# Reading a nanobody interface, change by change

The surface at stake is a helical face of a small bacterial protein. Leucines and a phenylalanine give it a greasy middle, while lysines and arginines ring it with positive charge. A good partner has to satisfy both characters at once. The target is a ribosomal protein eL8/eL30/eS12/Gadd45 domain-containing protein from Bacilli, and the binder is a nanobody, a single antibody domain that grips mostly through three loops, CDR1 to CDR3.

Every structure and every outcome described here is computed, not measured.

Target sequence: MNTNKWMSLLGLANRARKITSGEELAVKEIRNGKAKLILLSADASANTAKKVTDKCKSYRVPYKIVENREVLGNAIGKEARVVVAILDDGFAKKLLTLLD

Starting nanobody sequence: EVQLVESGGGQVETGGSLRLSCQASGSSFSGFDMAWFRQRPGKEREFVATILFDGDIETYGSSVKGRFTISRDNAKSTVYLQMNSLKPEDTAVYYCYAFAQLATSWGQGTQVTVSS

The predicted pose of the binder on its target:
């Protein structure tokens, strides 16, 4: 089966306890240097998208936009999620490759 | 549903090598991404390595990177973990893990003991 590889890898990162989700927690992890990659749903509110991307730019954390919050939530076996932070450099590097 | 059976565990001296195997049966193996986790004494289960269904993507935990290699043979429905330069800290029960979207399965685990 050829599903989206990034979704599978993100699900594993969640199983490995290497992610967190939510705007507030993601911003916290950006500030403290633990966030290695941010995934943001394309249907995030303008306010959330601006806040999160501004922090990513300020702290030089890469981010990628994914289709919508249902896709992002389903990748980690959850309902809708707008923001996910990857807290591991290895997973983040591989996810960046898959999302380019 | 996929069923997983690990093998290849055992006792080995520091600096030695072991190769773990995980044989899958039941559902089509080639559609599953595969991973190894381990549980060291007194610790939570932790990620070791993963290989996606087509073999293109491999990722390793920081404590094993450079020493362990994951691989798969879809024709034999088997995933492997080659463990080199073993350390006492690698002593753990090693679990094979299969996942496809939301479908998941764990093996029963195989003990690896690295003596000083």
């Amino acid at each position: 089966m050829n599903t989206n590889k990034w979704m599978s890898l993100l699900g594993l990162a969640n199983r490995a306890r290497k992610i967190t989700s939510g705007e507030e927690l993601a911003v916290k992890e950006i500030r403290n240097g633990k966030a290695k990659l941010i995934l943001l749903s394309a249907d995030a509110s303008a306010n959330t998208a601006k806040k999160v991307t501004d922090k990513c730019k300020s702290y030089r954390v890469p981010y990628k936009i994914v289709e919508n919050r249902e896709v992002l939530g389903n990748a980690i076996g959850k309902e809708a999620r707008v923001v996910v932070a990857i807290l591991d450099d290895g997973f983040a590097k591989k996810l960046l490759t898959l999302l380019d | 549903e996929v069923q997983l059976v690990e093998s290849g565990g055992g006792q080995v001296e520091t600096g030695g090598s072991l190769r773990l195997s995980c044989q899958a049966s039941g559902s089509s193996f080639s559609g599953f991404d595969m991973a190894w986790f381990r549980q060291r004494p007194g610790k939570e289960r932790e990620f070791v390595a993963t290989i996606l269904f087509d073999g293109d993507i491999e990722t390793y935990g920081s404590s094993v990177k450079g020493r362990f290699t994951i691989s798969r043979d879809n024709a034999k429905s088997t995933v492997y973990l080659q463990m080199n330069s073993l350390k006492p800290e690698d002593t753990a029960v090693y679990y094979c893990y299969a996942f496809a979207q939301l479908a998941t399965s764990w093996g029963q685990g195989t003990q690896v003991t690295v003596s000083s």

Residue numbers simply count along each chain, so they do not follow an antibody numbering scheme.

In the starting model, the nanobody's Y97 and F99 (CDR3) and T50 (CDR2) meet the target's L12, while its framework residues F37 and F47 cover the target's A16. Charge frames this core: the binder's D54 pairs with the target's K5, and its E44 with the target's R17. The binder's D33 hydrogen-bonds to the target's S8.

Each change below is made on the working design, which is at first the starting nanobody. A design replaces it only when it is predicted to bind better.

## Q101P

Q101 sits in CDR3, where it makes only slight contact with the target's T3. The change puts proline there. What the Q101P variant does to binding, relative to the working design, is reduce it, according to the prediction. The working design stays as it is. The model gives no reliable placement for P101, so the reason is open; one possibility is that proline lacks glutamine's polar side chain, which suits a polar neighbor such as threonine.

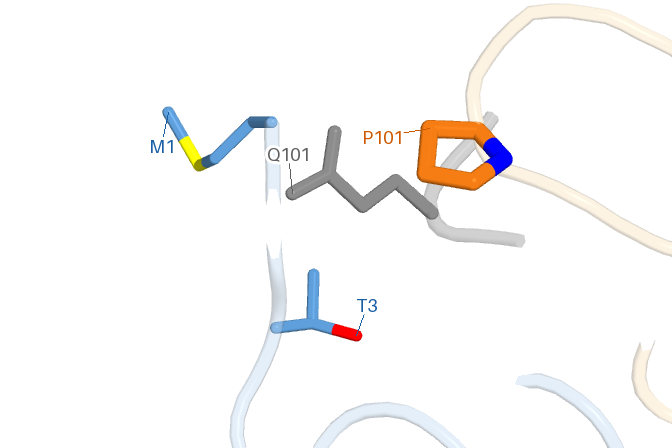
Close-up of Q101P, with the old side chain in gray, the new one in orange, and the target's M1 and T3 in blue. Each close-up shows one of several predicted models, with close polar atoms joined by dashes; a bond that most other predictions lack is treated as absent in the text.

## G31D

G31, in CDR1, has no lasting contact with the target. The change gives this bare position a negatively charged side chain. G31D against the target: no effect predicted, so the working design is kept. D31 finds no lasting contact either, which fits the flat result: a charge with no partner probably has little to offer.

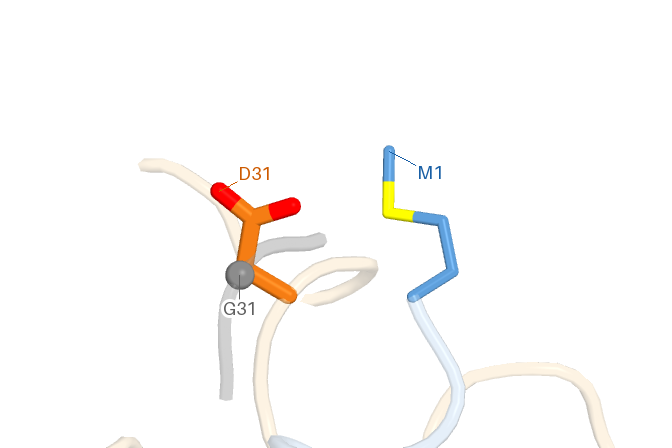
Close-up of G31D, with the target's M1 drawn.

## Q101I

Back in CDR3, Q101 still only grazes the target's T3. This time isoleucine takes its place. The interface with the target after Q101I is plausibly less stable, by the same computed measure, and the design is not carried forward. I101 cannot be placed with any certainty. Like proline, isoleucine gives up glutamine's polar group, and that may be what costs the design.

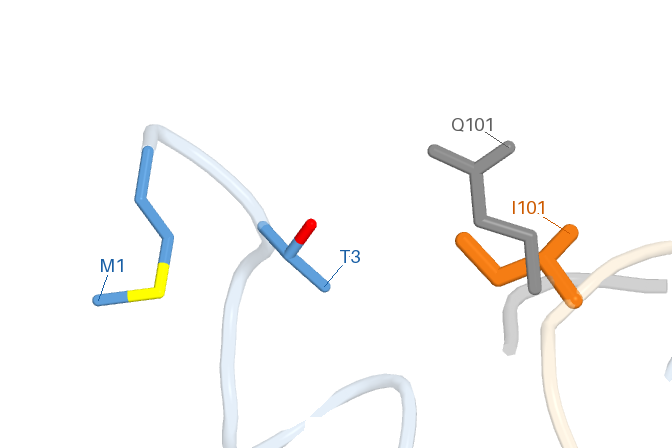
Close-up of Q101I, with the target's M1 and T3 drawn.

## F99N

F99 is an aromatic residue in CDR3 that lies against the target's S8 and L12. The change swaps it for asparagine, which is smaller and polar. The F99N variant's predicted affinity for the target is maintained, and the working design does not change. N99 makes no lasting contact with the target, so the contacts do not explain why losing the phenylalanine costs so little here.

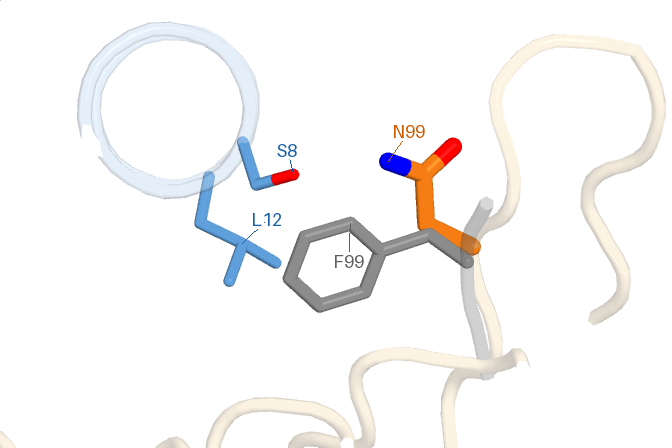
Close-up of F99N, with the target's S8 and L12 drawn.

## D33Y + D56Q

D33, in CDR1, hydrogen-bonds to the target's S8. D56, in CDR2, has no lasting contact with the target. They become tyrosine and glutamine together. As for D33Y + D56Q, the binder ends up binding far worse, in the prediction, and the working design stands. Neither new residue has a trustworthy position in the model. Tyrosine is much larger than aspartate and carries no charge, which may not suit the spot beside S8, but the pair does not show how the loss divides between the two changes.

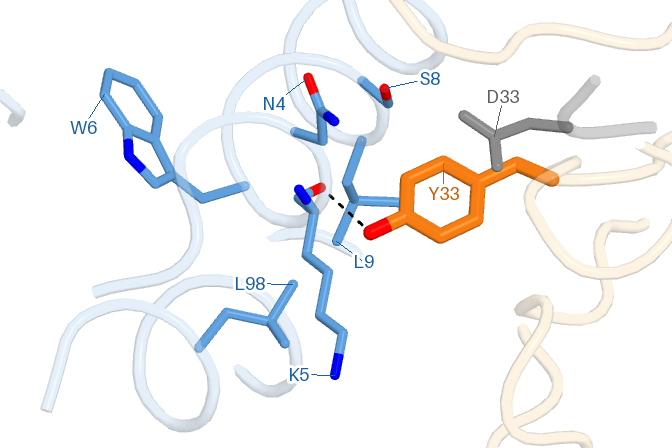
Close-up of D33Y, with the target's N4, K5, W6, S8, L9 and L98 drawn.

## D33R + D54E

D33 again starts from its hydrogen bond to the target's S8. D54, in CDR2, forms a salt bridge with the target's K5. Here D33 becomes arginine and D54 becomes glutamate, which is one carbon longer with the same charge. The effect of D33R + D54E on binding, judged against the working design, is a large predicted reduction, and the design is dropped. The model cannot say where either new side chain goes. Arginine brings bulk and positive charge to a target surface already rich in positive charge, a plausible source of trouble, though the share due to D54E remains unknown.

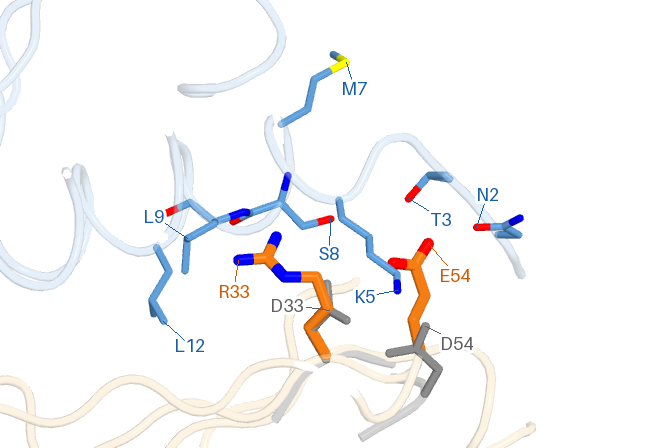
Close-up of D33R + D54E, with the variant laid onto the earlier design's pose and the target's N2, T3, K5, M7, S8, L9 and L12 drawn.

## F53H

F53 is a CDR2 residue that rests against the target's M1, N2 and K5. The change keeps a ring but makes it smaller and more polar. What the F53H variant does to binding, relative to the working design, is improve it, the prediction says, so F53H is carried forward. H53 keeps only light contact with the target's N2 and K5. Less contact does not explain a gain; perhaps a polar ring simply suits these polar neighbors better than a greasy one.

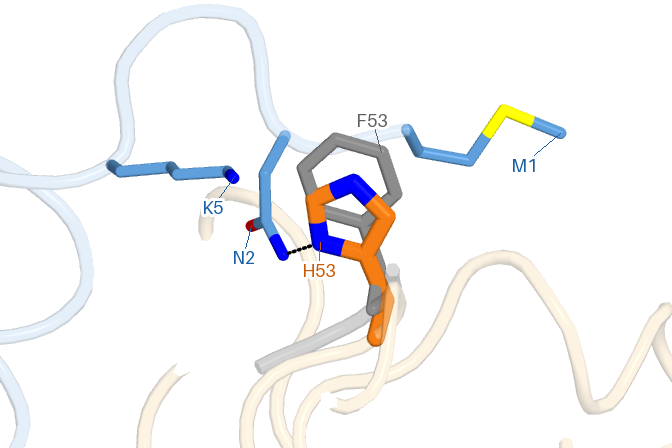
Close-up of F53H, with the target's M1, N2 and K5 drawn.

## D33F

With H53 now in place, D33 still hydrogen-bonds to the target's S8. The change installs phenylalanine, alone this time. D33F against the target: strongly unfavorable, as predicted, and the working design remains. F33 has no dependable position in the model. Phenylalanine is bulky and cannot hydrogen-bond through its side chain, so the link to S8 would be lost.

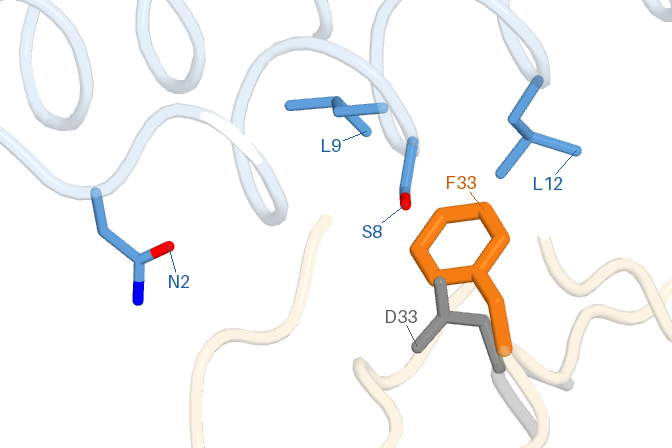
Close-up of D33F, with the target's N2, S8, L9 and L12 drawn.

## F99T

In the working design, F99 lies against the target's S8. Threonine, a small residue with a hydroxyl group, replaces it. The interface with the target after F99T is plausibly less stable, in this prediction, and the change is not kept. T99 has only a faint contact with the target's L12. Nearby, the binder's A35 and F37 lose their hold on L12, and the backbone of its R45 loses a hydrogen bond to the target's R17, while its W106 gains contact with the target's R15. Threonine is probably too small to fill the space the ring leaves.

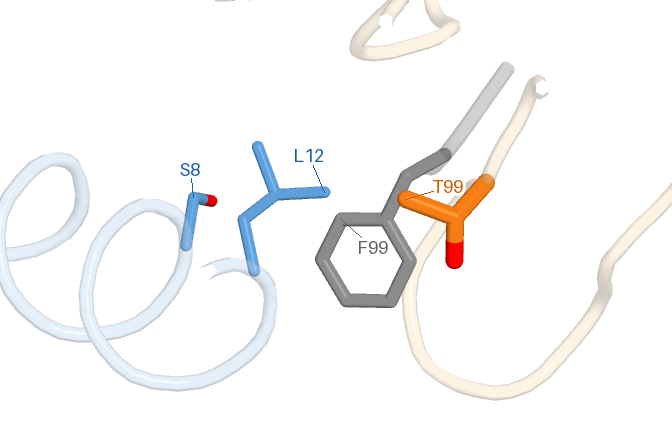
Close-up of F99T, with the target's S8 and L12 drawn.

## L52Y

L52, in CDR2, lies along the target's K5. The change trades this medium-sized greasy side chain for a larger aromatic one with a hydroxyl group. The L52Y variant's predicted affinity for the target is greatly decreased, and the working design is unchanged. Y52 does not settle into a clear position. Tyrosine's extra size is the likeliest difficulty, though the model offers no contacts to confirm it.

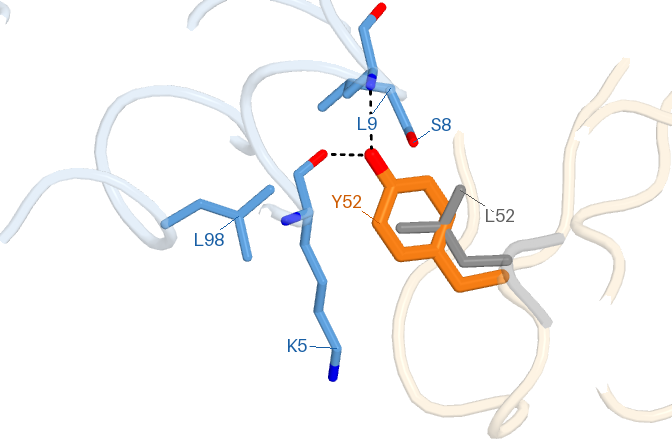
Close-up of L52Y, with the target's K5, S8, L9 and L98 drawn.

## D54Y

D54 holds its salt bridge with the target's K5. Tyrosine now takes its place. As for D54Y, the binder ends up binding far worse, by prediction, and the design is set aside. Y54 cannot be located with confidence. Tyrosine has no negative charge to offer the lysine, so losing the salt bridge is a reasonable explanation.

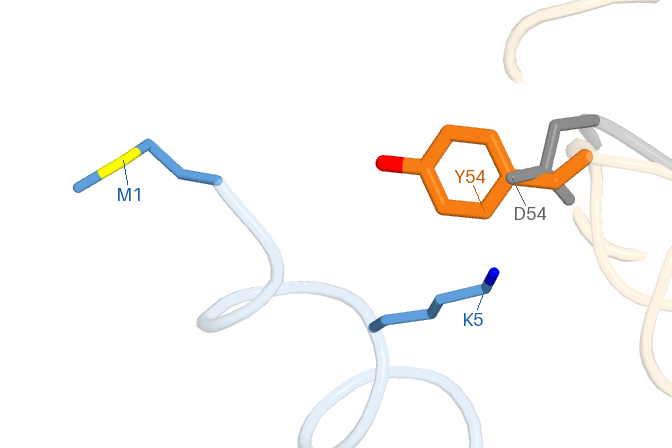
Close-up of D54Y, with the target's M1 and K5 drawn.

## T59V

T59, at the far end of CDR2, rests against the target's F91 and K94. Valine is almost the same size but swaps the hydroxyl for a methyl group. The effect of T59V on binding, judged against the working design, is a predicted improvement, and T59V joins the working design. V59 touches the target's L9, G90, F91 and K94, although the backbone of the binder's E58 gives up its hydrogen bond to K94. A fully nonpolar side chain likely suits the greasy L9 and F91 better.

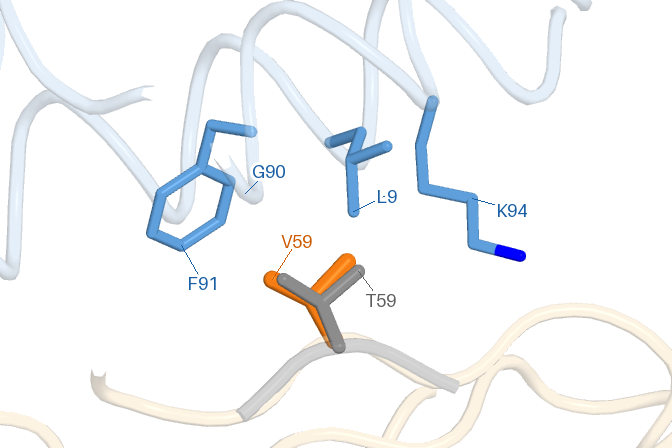
Close-up of T59V, with the target's L9, G90, F91 and K94 drawn.

## I57S

I57, in CDR2, leans on the target's K94. The change puts a small, polar serine there. What the I57S variant does to binding, relative to the working design, is improve it, in the prediction, and the change is carried forward. S57 brushes the target's K5, K94 and L98, and the binder's D54 gains close contact with K5. Serine may simply be more at ease than isoleucine between two lysines, though such light contacts make that tentative.

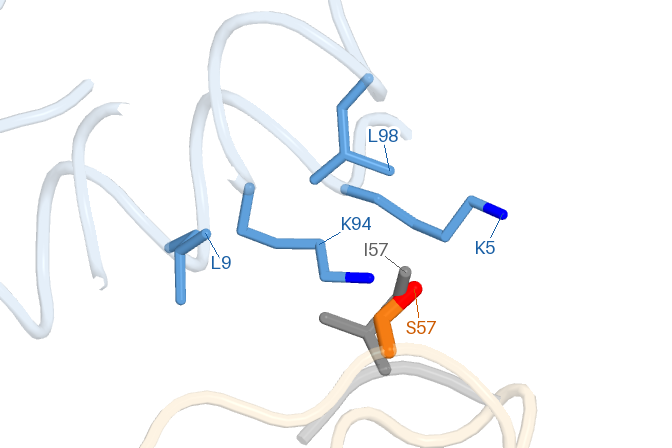
Close-up of I57S, with the target's K5, L9, K94 and L98 drawn.

## Y97D

Y97, in CDR3, lies against the target's L12 and R15 and also hydrogen-bonds to R15. Aspartate is smaller and negatively charged. Y97D against the target: strongly unfavorable, by prediction, so the working design holds. D97 does form a salt bridge with R15, and the binder's F99 gains contact with the target's G11 and R15. But the binder's A35, F37 and F47 all lose contact with L12. The new charge pair probably cannot make up for the missing aromatic bulk.

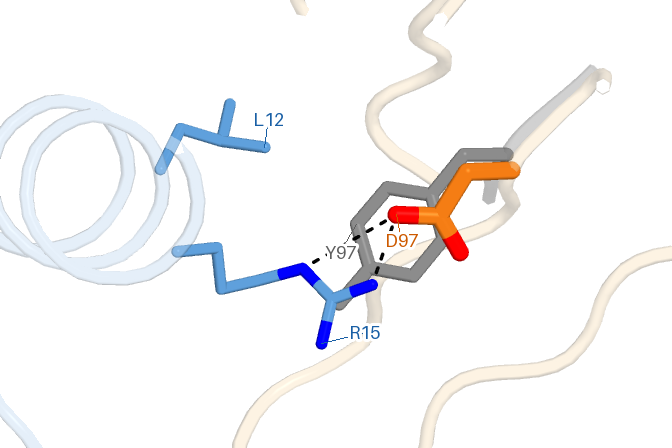
Close-up of Y97D, with the target's L12 and R15 drawn.

## A35R + F99Y

A35, in CDR1, fits against the target's L12, and F99 lies against S8 and L12. Arginine replaces the alanine, and tyrosine replaces the phenylalanine. The interface with the target after A35R + F99Y is plausibly much less stable, the prediction suggests, and neither change is kept. Neither new side chain is placed reliably. A long, charged arginine is a poor match for a leucine, which may matter most, but the pair does not separate the two effects.

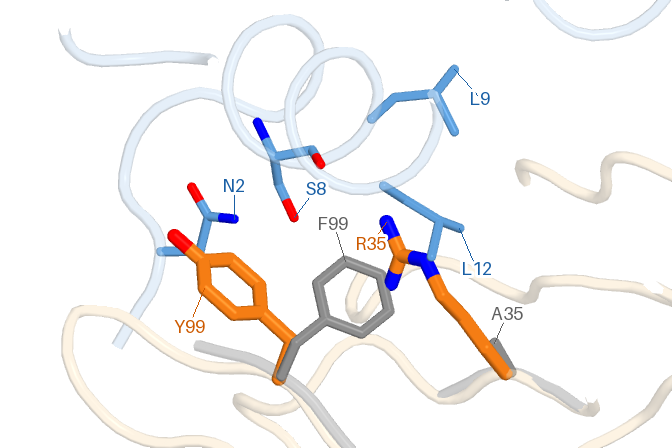
Close-up of A35R + F99Y, with the variant laid onto the earlier design's pose and the target's N2, S8, L9 and L12 drawn.

## D33I

D33 still has its hydrogen bond to the target's S8. Isoleucine is a greasy replacement without an aromatic ring. The D33I variant's predicted affinity for the target is decreased, plainly rather than drastically, and the working design stays. I33 rests against S8 but cannot hydrogen-bond to it through its side chain, a likely cost. Elsewhere the binder's F37 loses R15, its E44 loses close contact with R17 and its F47 loses L12, while its S57 gains K94 and its F99 gains G11.

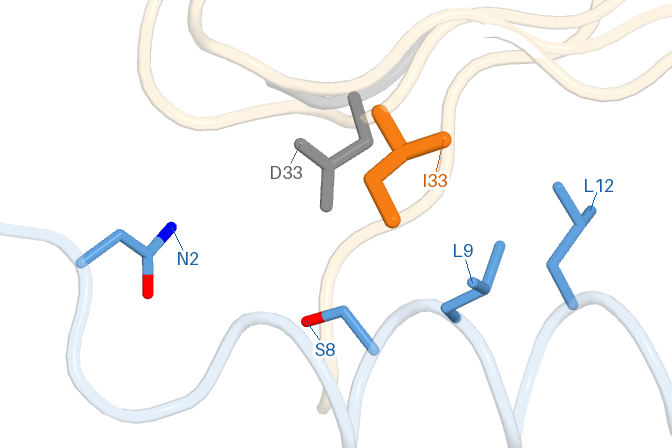
Close-up of D33I, with the target's N2, S8, L9 and L12 drawn.

## A35P + S57L

A35 touches the target's L12, and S57 lightly touches K5, K94 and L98. They become proline and leucine. As for A35P + S57L, the binder ends up binding far worse, in the model's estimate, and the design is not adopted. Neither new residue has a position worth trusting. Proline's rigidity could disturb the backbone at 35, but the two changes are not tested apart.

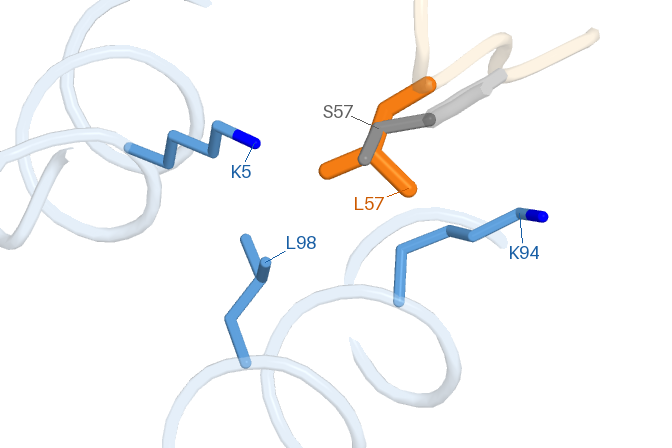
Close-up of S57L, with the target's K5, K94 and L98 drawn.

## G31D + E58T

G31 now grazes the target's M1, and E58, in CDR2, has slight contact with K94. The first becomes aspartate again, and the second becomes threonine. The effect of G31D + E58T on binding, judged against the working design, is a predicted improvement, and both changes are carried forward. D31 still only grazes M1, and T58 still only grazes K94, so the contacts do not explain the gain. G31D alone was neutral in the starting design, which hints at E58T or at the combination, but does not settle it.

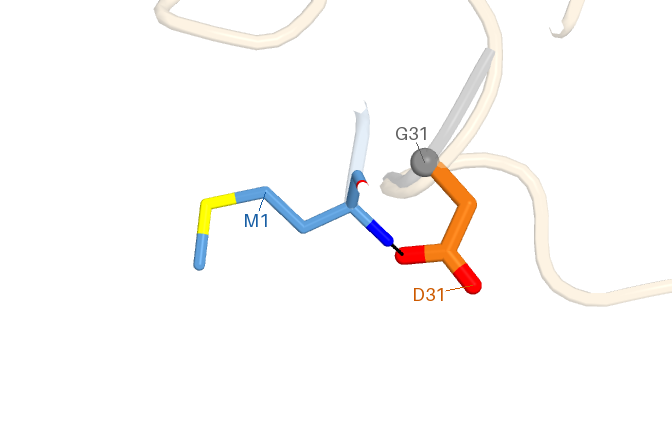
Close-up of G31D, with the target's M1 drawn.

## The overall best design

The best design is this last one, which carries G31D, F53H, I57S, E58T and T59V. It is predicted to bind far better than the starting nanobody, and its modelled interface is a confident one.

Final nanobody sequence: EVQLVESGGGQVETGGSLRLSCQASGSSFSDFDMAWFRQRPGKEREFVATILHDGDSTVYGSSVKGRFTISRDNAKSTVYLQMNSLKPEDTAVYYCYAFAQLATSWGQGTQVTVSS

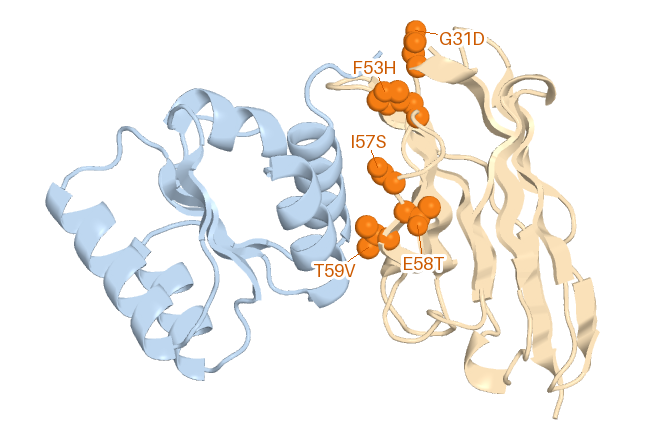
The whole final complex, with the target in pale blue, the binder in pale orange, and the side chains that differ from the start as orange spheres.

## What this target wants from a binder

The predictions favor a greasy center with negative charge placed around it. At the center, the target's L12 is met by the binder's A35, F37, F47, T50, Y97 and F99. Y97 looks most valuable as a large aromatic that can also hydrogen-bond to R15, since a salt bridge alone does not replace it. Position 99 is less clear: asparagine is tolerated in the starting design, threonine costs affinity in a later one, and tyrosine is tested only beside A35R. Small alanine looks right at 35, though both of its replacements come paired with another change.

Around the center, the predictions favor aspartate at 33, next to S8. All four replacements tried there are bulkier and lack its negative charge, and all do worse, two of them in pairs. Aspartate at 54 answers K5; tyrosine fails there, and glutamate is never tested alone. The binder's E44 pairs with R17 in the model, but no change probes it.

Along CDR2, the predictions favor leucine at 52 over bulkier tyrosine, nonpolar valine at 59 against L9 and F91, and smaller, more polar side chains at 53 and 57. The gain from threonine at 58 cannot be separated from that of aspartate at 31. In CDR3, glutamine at 101 is better left alone than exchanged for proline or isoleucine.

What to avoid, then, is bulk at 33 or 52, loss of negative charge opposite K5, and loss of the aromatic ring at 97. More contact is not always better, either: F53H and I57S both improve the prediction while touching the target more lightly.